Designing a nanobody against a DUF47 family protein

The target is a DUF47 family protein from a Chlorobiaceae bacterium, possibly just one domain of it. The site is a mostly helical surface where acidic and basic side chains mix with small hydrophobic patches. Nothing here has been tested at the bench: structures and effects on binding are all computed.

Target sequence: MRANDLIKTIGNVIVEVDVIRSSLGRNTSDRVHLDNVRDELDTCQRKIVRSFIDENTEDFKKHAAALKEVDKELCRTIDDMKKLTETLANLDRFVSAVGKIVALIV

Starting nanobody: EVQLVESGGGLVQAGGSLGLSCSASGLEFRIQNMGWYRQAPGKQREFVARISFVGNTDYADTVKGRFTISRDNAKNTVYLQMNSLKPEDTAVYYCSSQVYGLPPYWGQGTLVTVSS

Predicted structure:
Amino acid sequence: MRANDLIKTIGNVIVEVDVIRSSLGRNTSDRVHLDNVRDELDTCQRKIVRSFIDENTEDFKKHAAALKEVDKELCRTIDDMKKLTETLANLDRFVSAVGKIVALIV
Amino acid sequence: EVQLVESGGGLVQAGGSLGLSCSASGLEFRIQNMGWYRQAPGKQREFVARISFVGNTDYADTVKGRFTISRDNAKNTVYLQMNSLKPEDTAVYYCSSQVYGLPPYWGQGTLVTVSS
Repeated sequence: MRANDLIKTIGNVIVEVDVIRSSLGRNTSDRVHLDNVRDELDTCQRKIVRSFIDENTEDFKKHAAALKEVDKELCRTIDDMKKLTETLANLDRFVSAVGKIVALIV
Repeated sequence: EVQLVESGGGLVQAGGSLGLSCSASGLEFRIQNMGWYRQAPGKQREFVARISFVGNTDYADTVKGRFTISRDNAKNTVYLQMNSLKPEDTAVYYCSSQVYGLPPYWGQGTLVTVSS
């Protein structure tokens, strides 16, 4: 996964989060959780866009592979509101994986 | 009622280390974005470190490599480990708690004095 693919992947998840957020009442626990997810992903995406990441390091390849795996799990549930609890857990894992990649920014 | 209570401040010699804690109550800690800010006499409050609800961290350039923020969700506590302290680090340190879209909560602060 290249850095440009990472930016696109984050953007796609933000769009899906925005769809789910719009269906939930403000100040509900799940809505607040999703608002935090959205804000953190937007922050991370901006950092990646404005920076350089060495894509050839073992650390980048490891964390990018982990992110890709979490993204696959996320895609299985994100369109099904009956699985919102599972989606929230996978979103937390996704945000955490993105944060580990951001930590590699030089 | 939301309460953020800082502890661990004190007097320390330059080059020394000090650990701060902030205990939170009256809120759902697991979803809070936690932070440390500081204010020296006659200066504006400035950002020191943050740790997001999932554990992602950010630091002010002036403290990178010397300070470490961490959290323990089981204890509703955020920590700031301060190493290689300098006189310039002398300030009142404030804990903050925030979720996106809502005003932050602030603690009352703990004084850190770094002597030469």

Residues are numbered sequentially along each chain, without an antibody scheme. At the start, the binder's CDR1 lies against target Val32 and Asn36, CDR2 reaches from Asn36 and Glu40 to Lys47 and Val95, and CDR3 covers Asp35 and Asp39. Mutations are always in the binder, and each variant is built on and compared with the running best, initially this design.

The first variant combines Gln32 to Tyr in CDR1, Phe53 to Tyr in CDR2 and Gly101 to Glu in CDR3, and the calculation favors it. Tyr32 rests on target Val32, where glutamine had no steady contact. Tyr53 keeps the old ring's contacts with target Asn36 and Val37, adds His33 and hydrogen bonds to Asp92. Glu101 forms a new salt bridge with target Arg21. Any of these could contribute, and all three enter the running best.

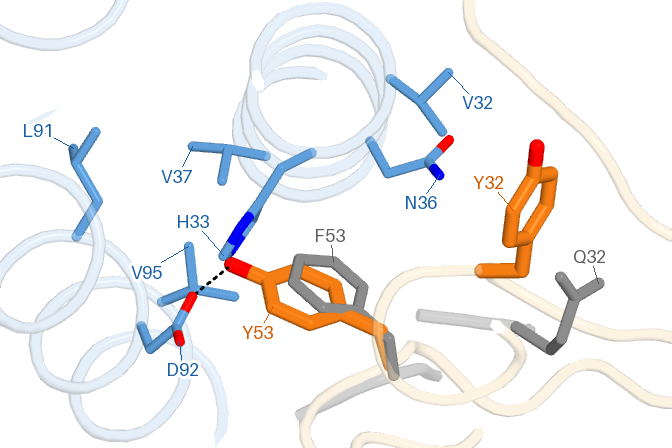
Phe53 to Tyr and Gln32 to Tyr near target Val32, His33 and Asp92, with old side chains gray, new ones orange and target residues blue. Dashes in these pictures mark polar contacts in a single prediction; some don't hold up in repeat predictions, and the text doesn't count them.

Tyr53 to Lys with Tyr100 to Phe is strongly disfavored. The model cannot place this binder reliably, so its contacts are unknown. Lysine removes the ring that lay on target Asn36 and Val37, while phenylalanine lacks the hydroxyl of a tyrosine that hydrogen bonded to target Arg38.

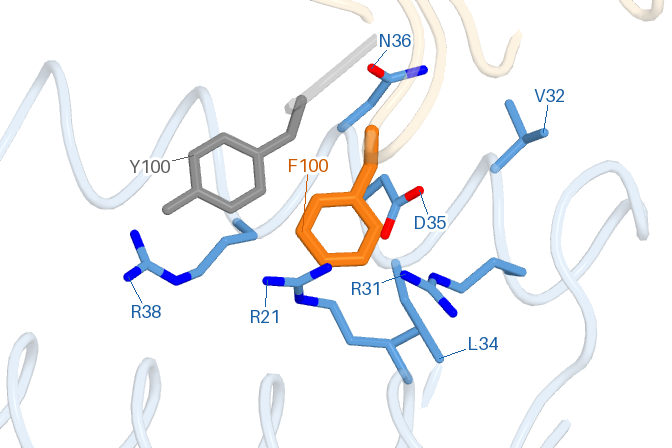
Tyr100 to Phe, overlaid on the earlier pose, near target Arg21, Asp35 and Arg38.

Pairing Tyr53 to Asn with Asn56 to Phe, both in CDR2, is expected to hurt badly. No trustworthy arrangement emerges. Asparagine probably covers less surface than the ring, and phenylalanine cannot reproduce Asn56's hydrogen bond to target Glu40.

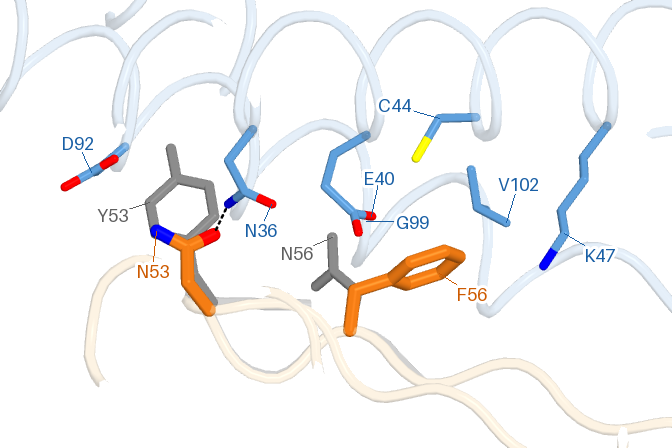
Tyr53 to Asn and Asn56 to Phe near target Asn36, Glu40 and Asp92.

Tyr53 to Phe plus Tyr100 to Ser is disfavored. Phe53 picks up target Glu40 and Val95 but loses His33 and the hydrogen bond to Asp92. Ser100 still touches target Asp35 and hydrogen bonds to Asp39, yet no longer reaches Arg21 or Arg38. Either set of losses could be responsible.

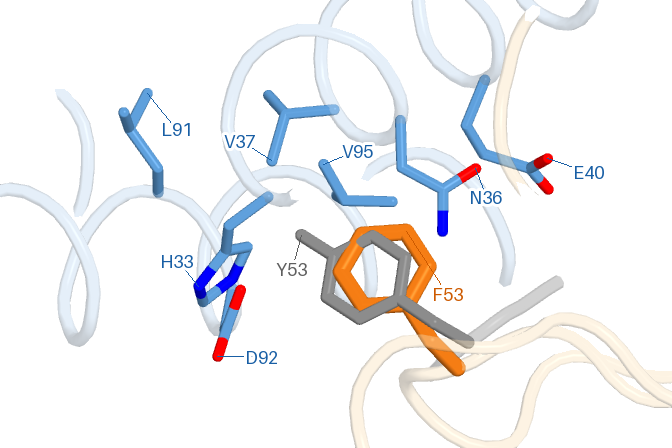
Tyr53 to Phe near target His33, Val37 and Asp92.

Val99 to Glu, in CDR3, leaves the prediction essentially unchanged. Valine only grazes target Asp35 and Asn36, and glutamate finds no lasting partner, so there seems little to lose. The running best keeps valine.

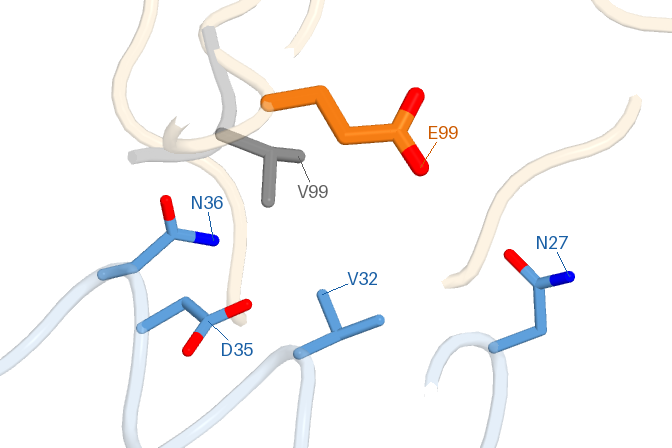
Val99 to Glu near target Asp35 and Asn36.

The calculation heavily disfavors Ser52 to Arg, Tyr53 to Asp and Tyr100 to Met together. The binding geometry becomes uncertain. Both tyrosine rings are gone, aspartate could repel target Asp92, and arginine may be too bulky for the spot where serine meets target Glu40.

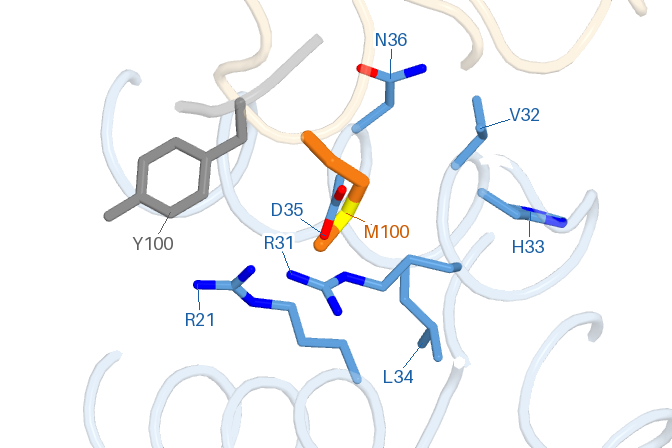
Tyr100 to Met, overlaid on the earlier pose, near target Arg21, Asp35 and Asn36.

A variant with Tyr32 to Phe, Asn33 to Ser and Leu102 to Pro is expected to hurt. Phe32 still sits on target Val32, and Pro102 gives up only a faint contact with target Arg26. The shorter Ser33, however, loses asparagine's hydrogen bond to the backbone of target Asn36. That is a plausible cost, which new salt bridges from Glu101 to target Arg26 and Arg31 apparently fail to offset.

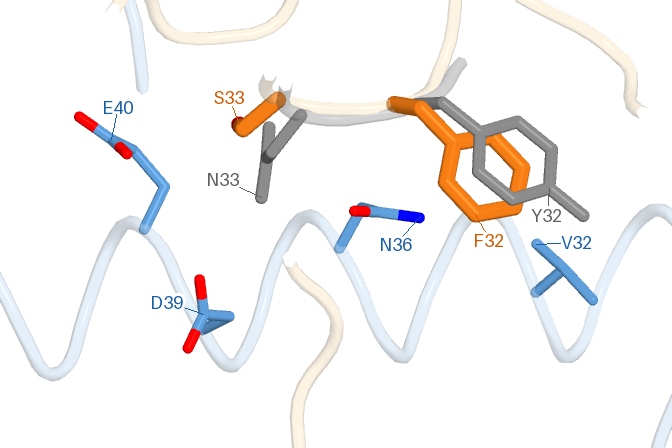
Asn33 to Ser and Tyr32 to Phe near target Val32 and Asn36.

Arg50 to Val, Val54 to Pro and Asp58 to Lys, all in CDR2, are together expected to hurt a great deal. The model finds no convincing placement. Proline may distort the loop where valine meets target Val95 and Ser96, and lysine puts a like charge where aspartate paired with target Lys47. Arg50 had only been brushing target Thr43.

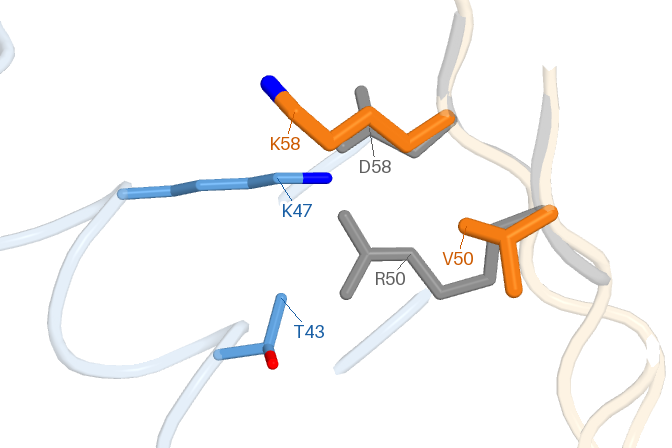
Asp58 to Lys and Arg50 to Val, overlaid on the earlier pose, near target Thr43 and Lys47.

Tyr100 to Trp on its own is expected to help. Tryptophan stays against target Asp35, Arg38 and Asp39 and extends to Asp42, while binder Asn33 gains a backbone hydrogen bond to target Asn36. The ring gives up target Arg21 and the hydrogen bond to Arg38, and Glu101 loses its salt bridge. Broad coverage of the helix seems to outweigh those polar links, as even charged side chains offer carbon surfaces for a ring to lie on. Trp100 joins the running best.

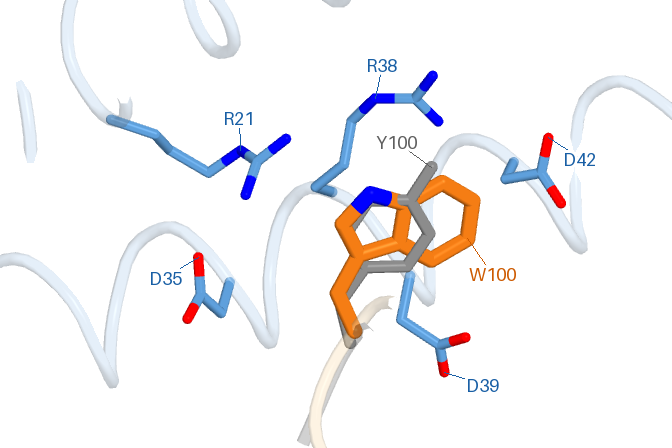
Tyr100 to Trp near target Asp35, Arg38, Asp39 and Asp42.

Combining Glu28 to Tyr, Asn33 to Thr and Trp100 to Ala is sharply disfavored, and the predicted complex is too uncertain to read. Alanine removes the large ring, while the CDR1 mutations put hydrogen bonds at risk: Glu28's to target Ser29, and Asn33's to target Asn36 and Asp39.

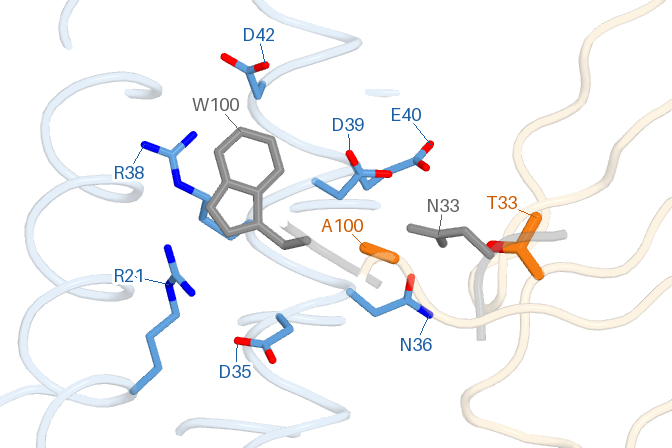
Trp100 to Ala and Asn33 to Thr near target Asp35, Asn36 and Asp39.

Asp58 to Ile makes no real difference to the calculation. The salt bridge to target Lys47 disappears and isoleucine leans on target Val102 instead, suggesting that a hydrophobic contact can replace this charge pair. The running best retains aspartate.

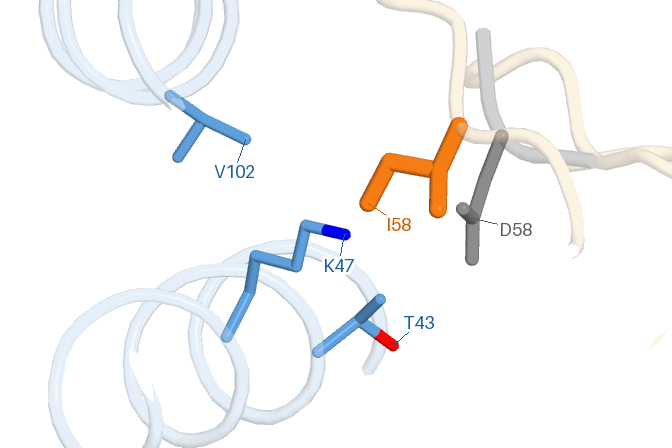
Asp58 to Ile near target Lys47 and Val102.

Tyr53 to Phe, Val54 to Phe and Asp58 to Glu come out strongly disfavored as a group. No dependable pose is found. Glutamate preserves the charge facing target Lys47, so likelier causes are the missing hydroxyl near target Asp92 and a bulky ring where valine fitted against Val95 and Ser96.

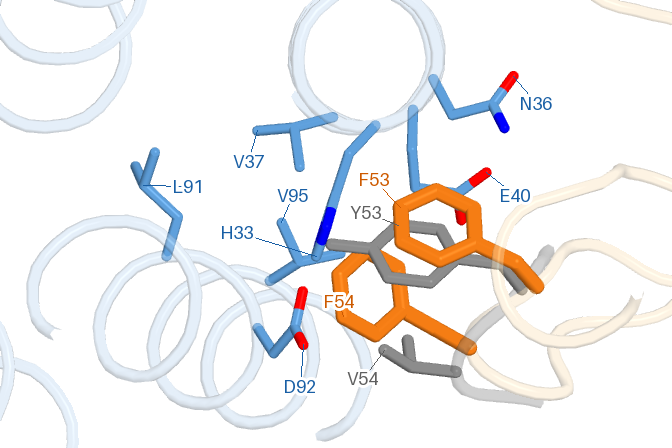
Tyr53 to Phe and Val54 to Phe near target Asp92 and Val95.

Tyr32 to Gln with Trp100 to Pro is expected to hurt. Glutamine only skims target Val32, and proline keeps target Asp35 and Asp39 but lets go of Arg38 and Asp42. Glu101 regains its salt bridge to target Arg21, which apparently cannot make up for the lost rings.

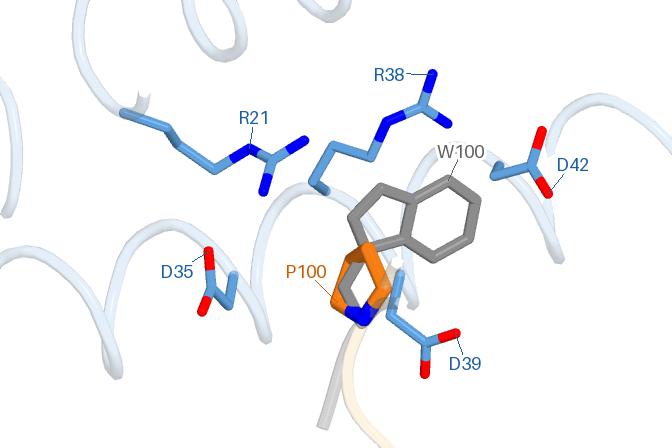
Trp100 to Pro near target Asp35, Arg38 and Asp42.

The single CDR2 mutation Thr57 to Ala is disfavored by the calculation. Threonine hardly reaches target Lys47 and alanine has no steady partner, so the contacts do not explain the result. Threonine may support the loop's shape.

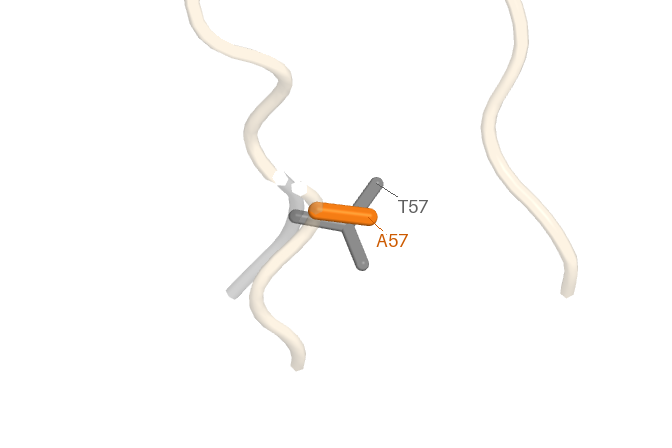
Thr57 to Ala, with no target residue close enough to be drawn.

Val99 to Gln together with Leu102 to Glu is favored. Gln99 settles against target Asp35, where valine had no steady contact. Glu102 turns leucine's glancing touch on target Arg26 into a salt bridge, though it also lies near the like charge of Asp35. The credit cannot be divided, and both mutations enter the running best.

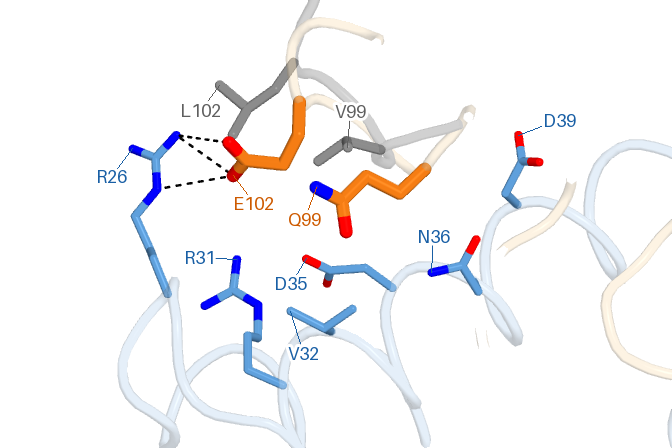
Leu102 to Glu and Val99 to Gln near target Arg26 and Asp35.

With Tyr53 to Phe, Asp58 to Asn and Trp100 to Ser, the calculation predicts a large setback. Phe53 loses target His33 and Asp92, and Asn58 cannot form the salt bridge to Lys47. Ser100 retains only target Asp35, without tryptophan's backbone hydrogen bond to it. Since isoleucine was tolerated at 58, the changes at 53 and 100 are the stronger suspects.

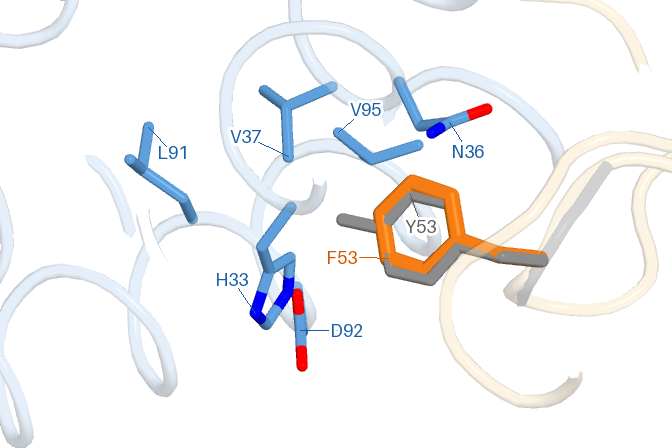
Tyr53 to Phe near target His33, Asp92 and Val95.

Glu28 to Tyr, Tyr32 to Ile and Val54 to Ala are jointly expected to do considerable harm. The model no longer settles on a pose. The mutations replace the hydrogen-bond partner of target Ser29, remove the ring on Val32 and shrink the side chain against Val95, perhaps loosening CDR1 and CDR2 at once.

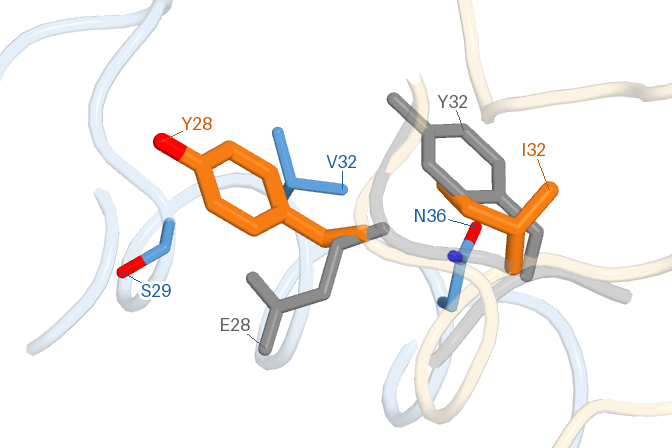
Glu28 to Tyr and Tyr32 to Ile near target Ser29, Val32 and Asn36.

The best design overall carries Tyr32, Tyr53, Gln99, Trp100, Glu101 and Glu102. The calculation favors it far above the start and models its interface with confidence.

Final nanobody: EVQLVESGGGLVQAGGSLGLSCSASGLEFRIYNMGWYRQAPGKQREFVARISYVGNTDYADTVKGRFTISRDNAKNTVYLQMNSLKPEDTAVYYCSSQQWEEPPYWGQGTLVTVSS

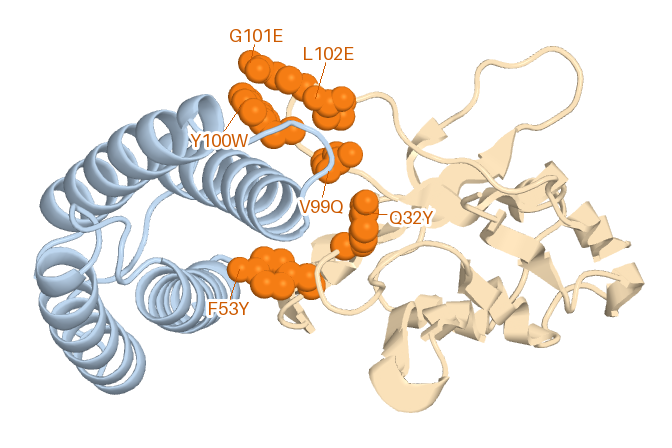
The whole final complex, with the target pale blue, the binder pale orange and side chains that differ from the start as orange spheres.

For this target, the predictions favor aromatic rings along the helix running from Val32 to Asp42. The clearest case is tryptophan at binder position 100, spanning target Asp35, Arg38, Asp39 and Asp42. Tyrosine at 53 lies on target His33, Asn36 and Val37 and hydrogen bonds to Asp92, while tyrosine at 32 covers target Val32. Every variant replacing Tyr53 is disfavored, though each also carries other mutations.

Around the rings, the favored design keeps polar partners: binder Asn33 for target Asn36 and Asp39, Arg50 for Asp39 and Glu40, Asn56 for Glu40, Glu28 for Ser29, Gln99 for Asp35 and Glu102 for Arg26. A compact valine at 54 fits against target Val95 and Ser96. Position 58 accepts aspartate or isoleucine, and 99 appears tolerant too.

The predictions argue against small side chains at 100, losing the ring or hydroxyl at 53, shortening Asn33 and resizing Val54, all on the evidence of combined mutations. They also favor keeping Thr57, although it has almost no contact with the target.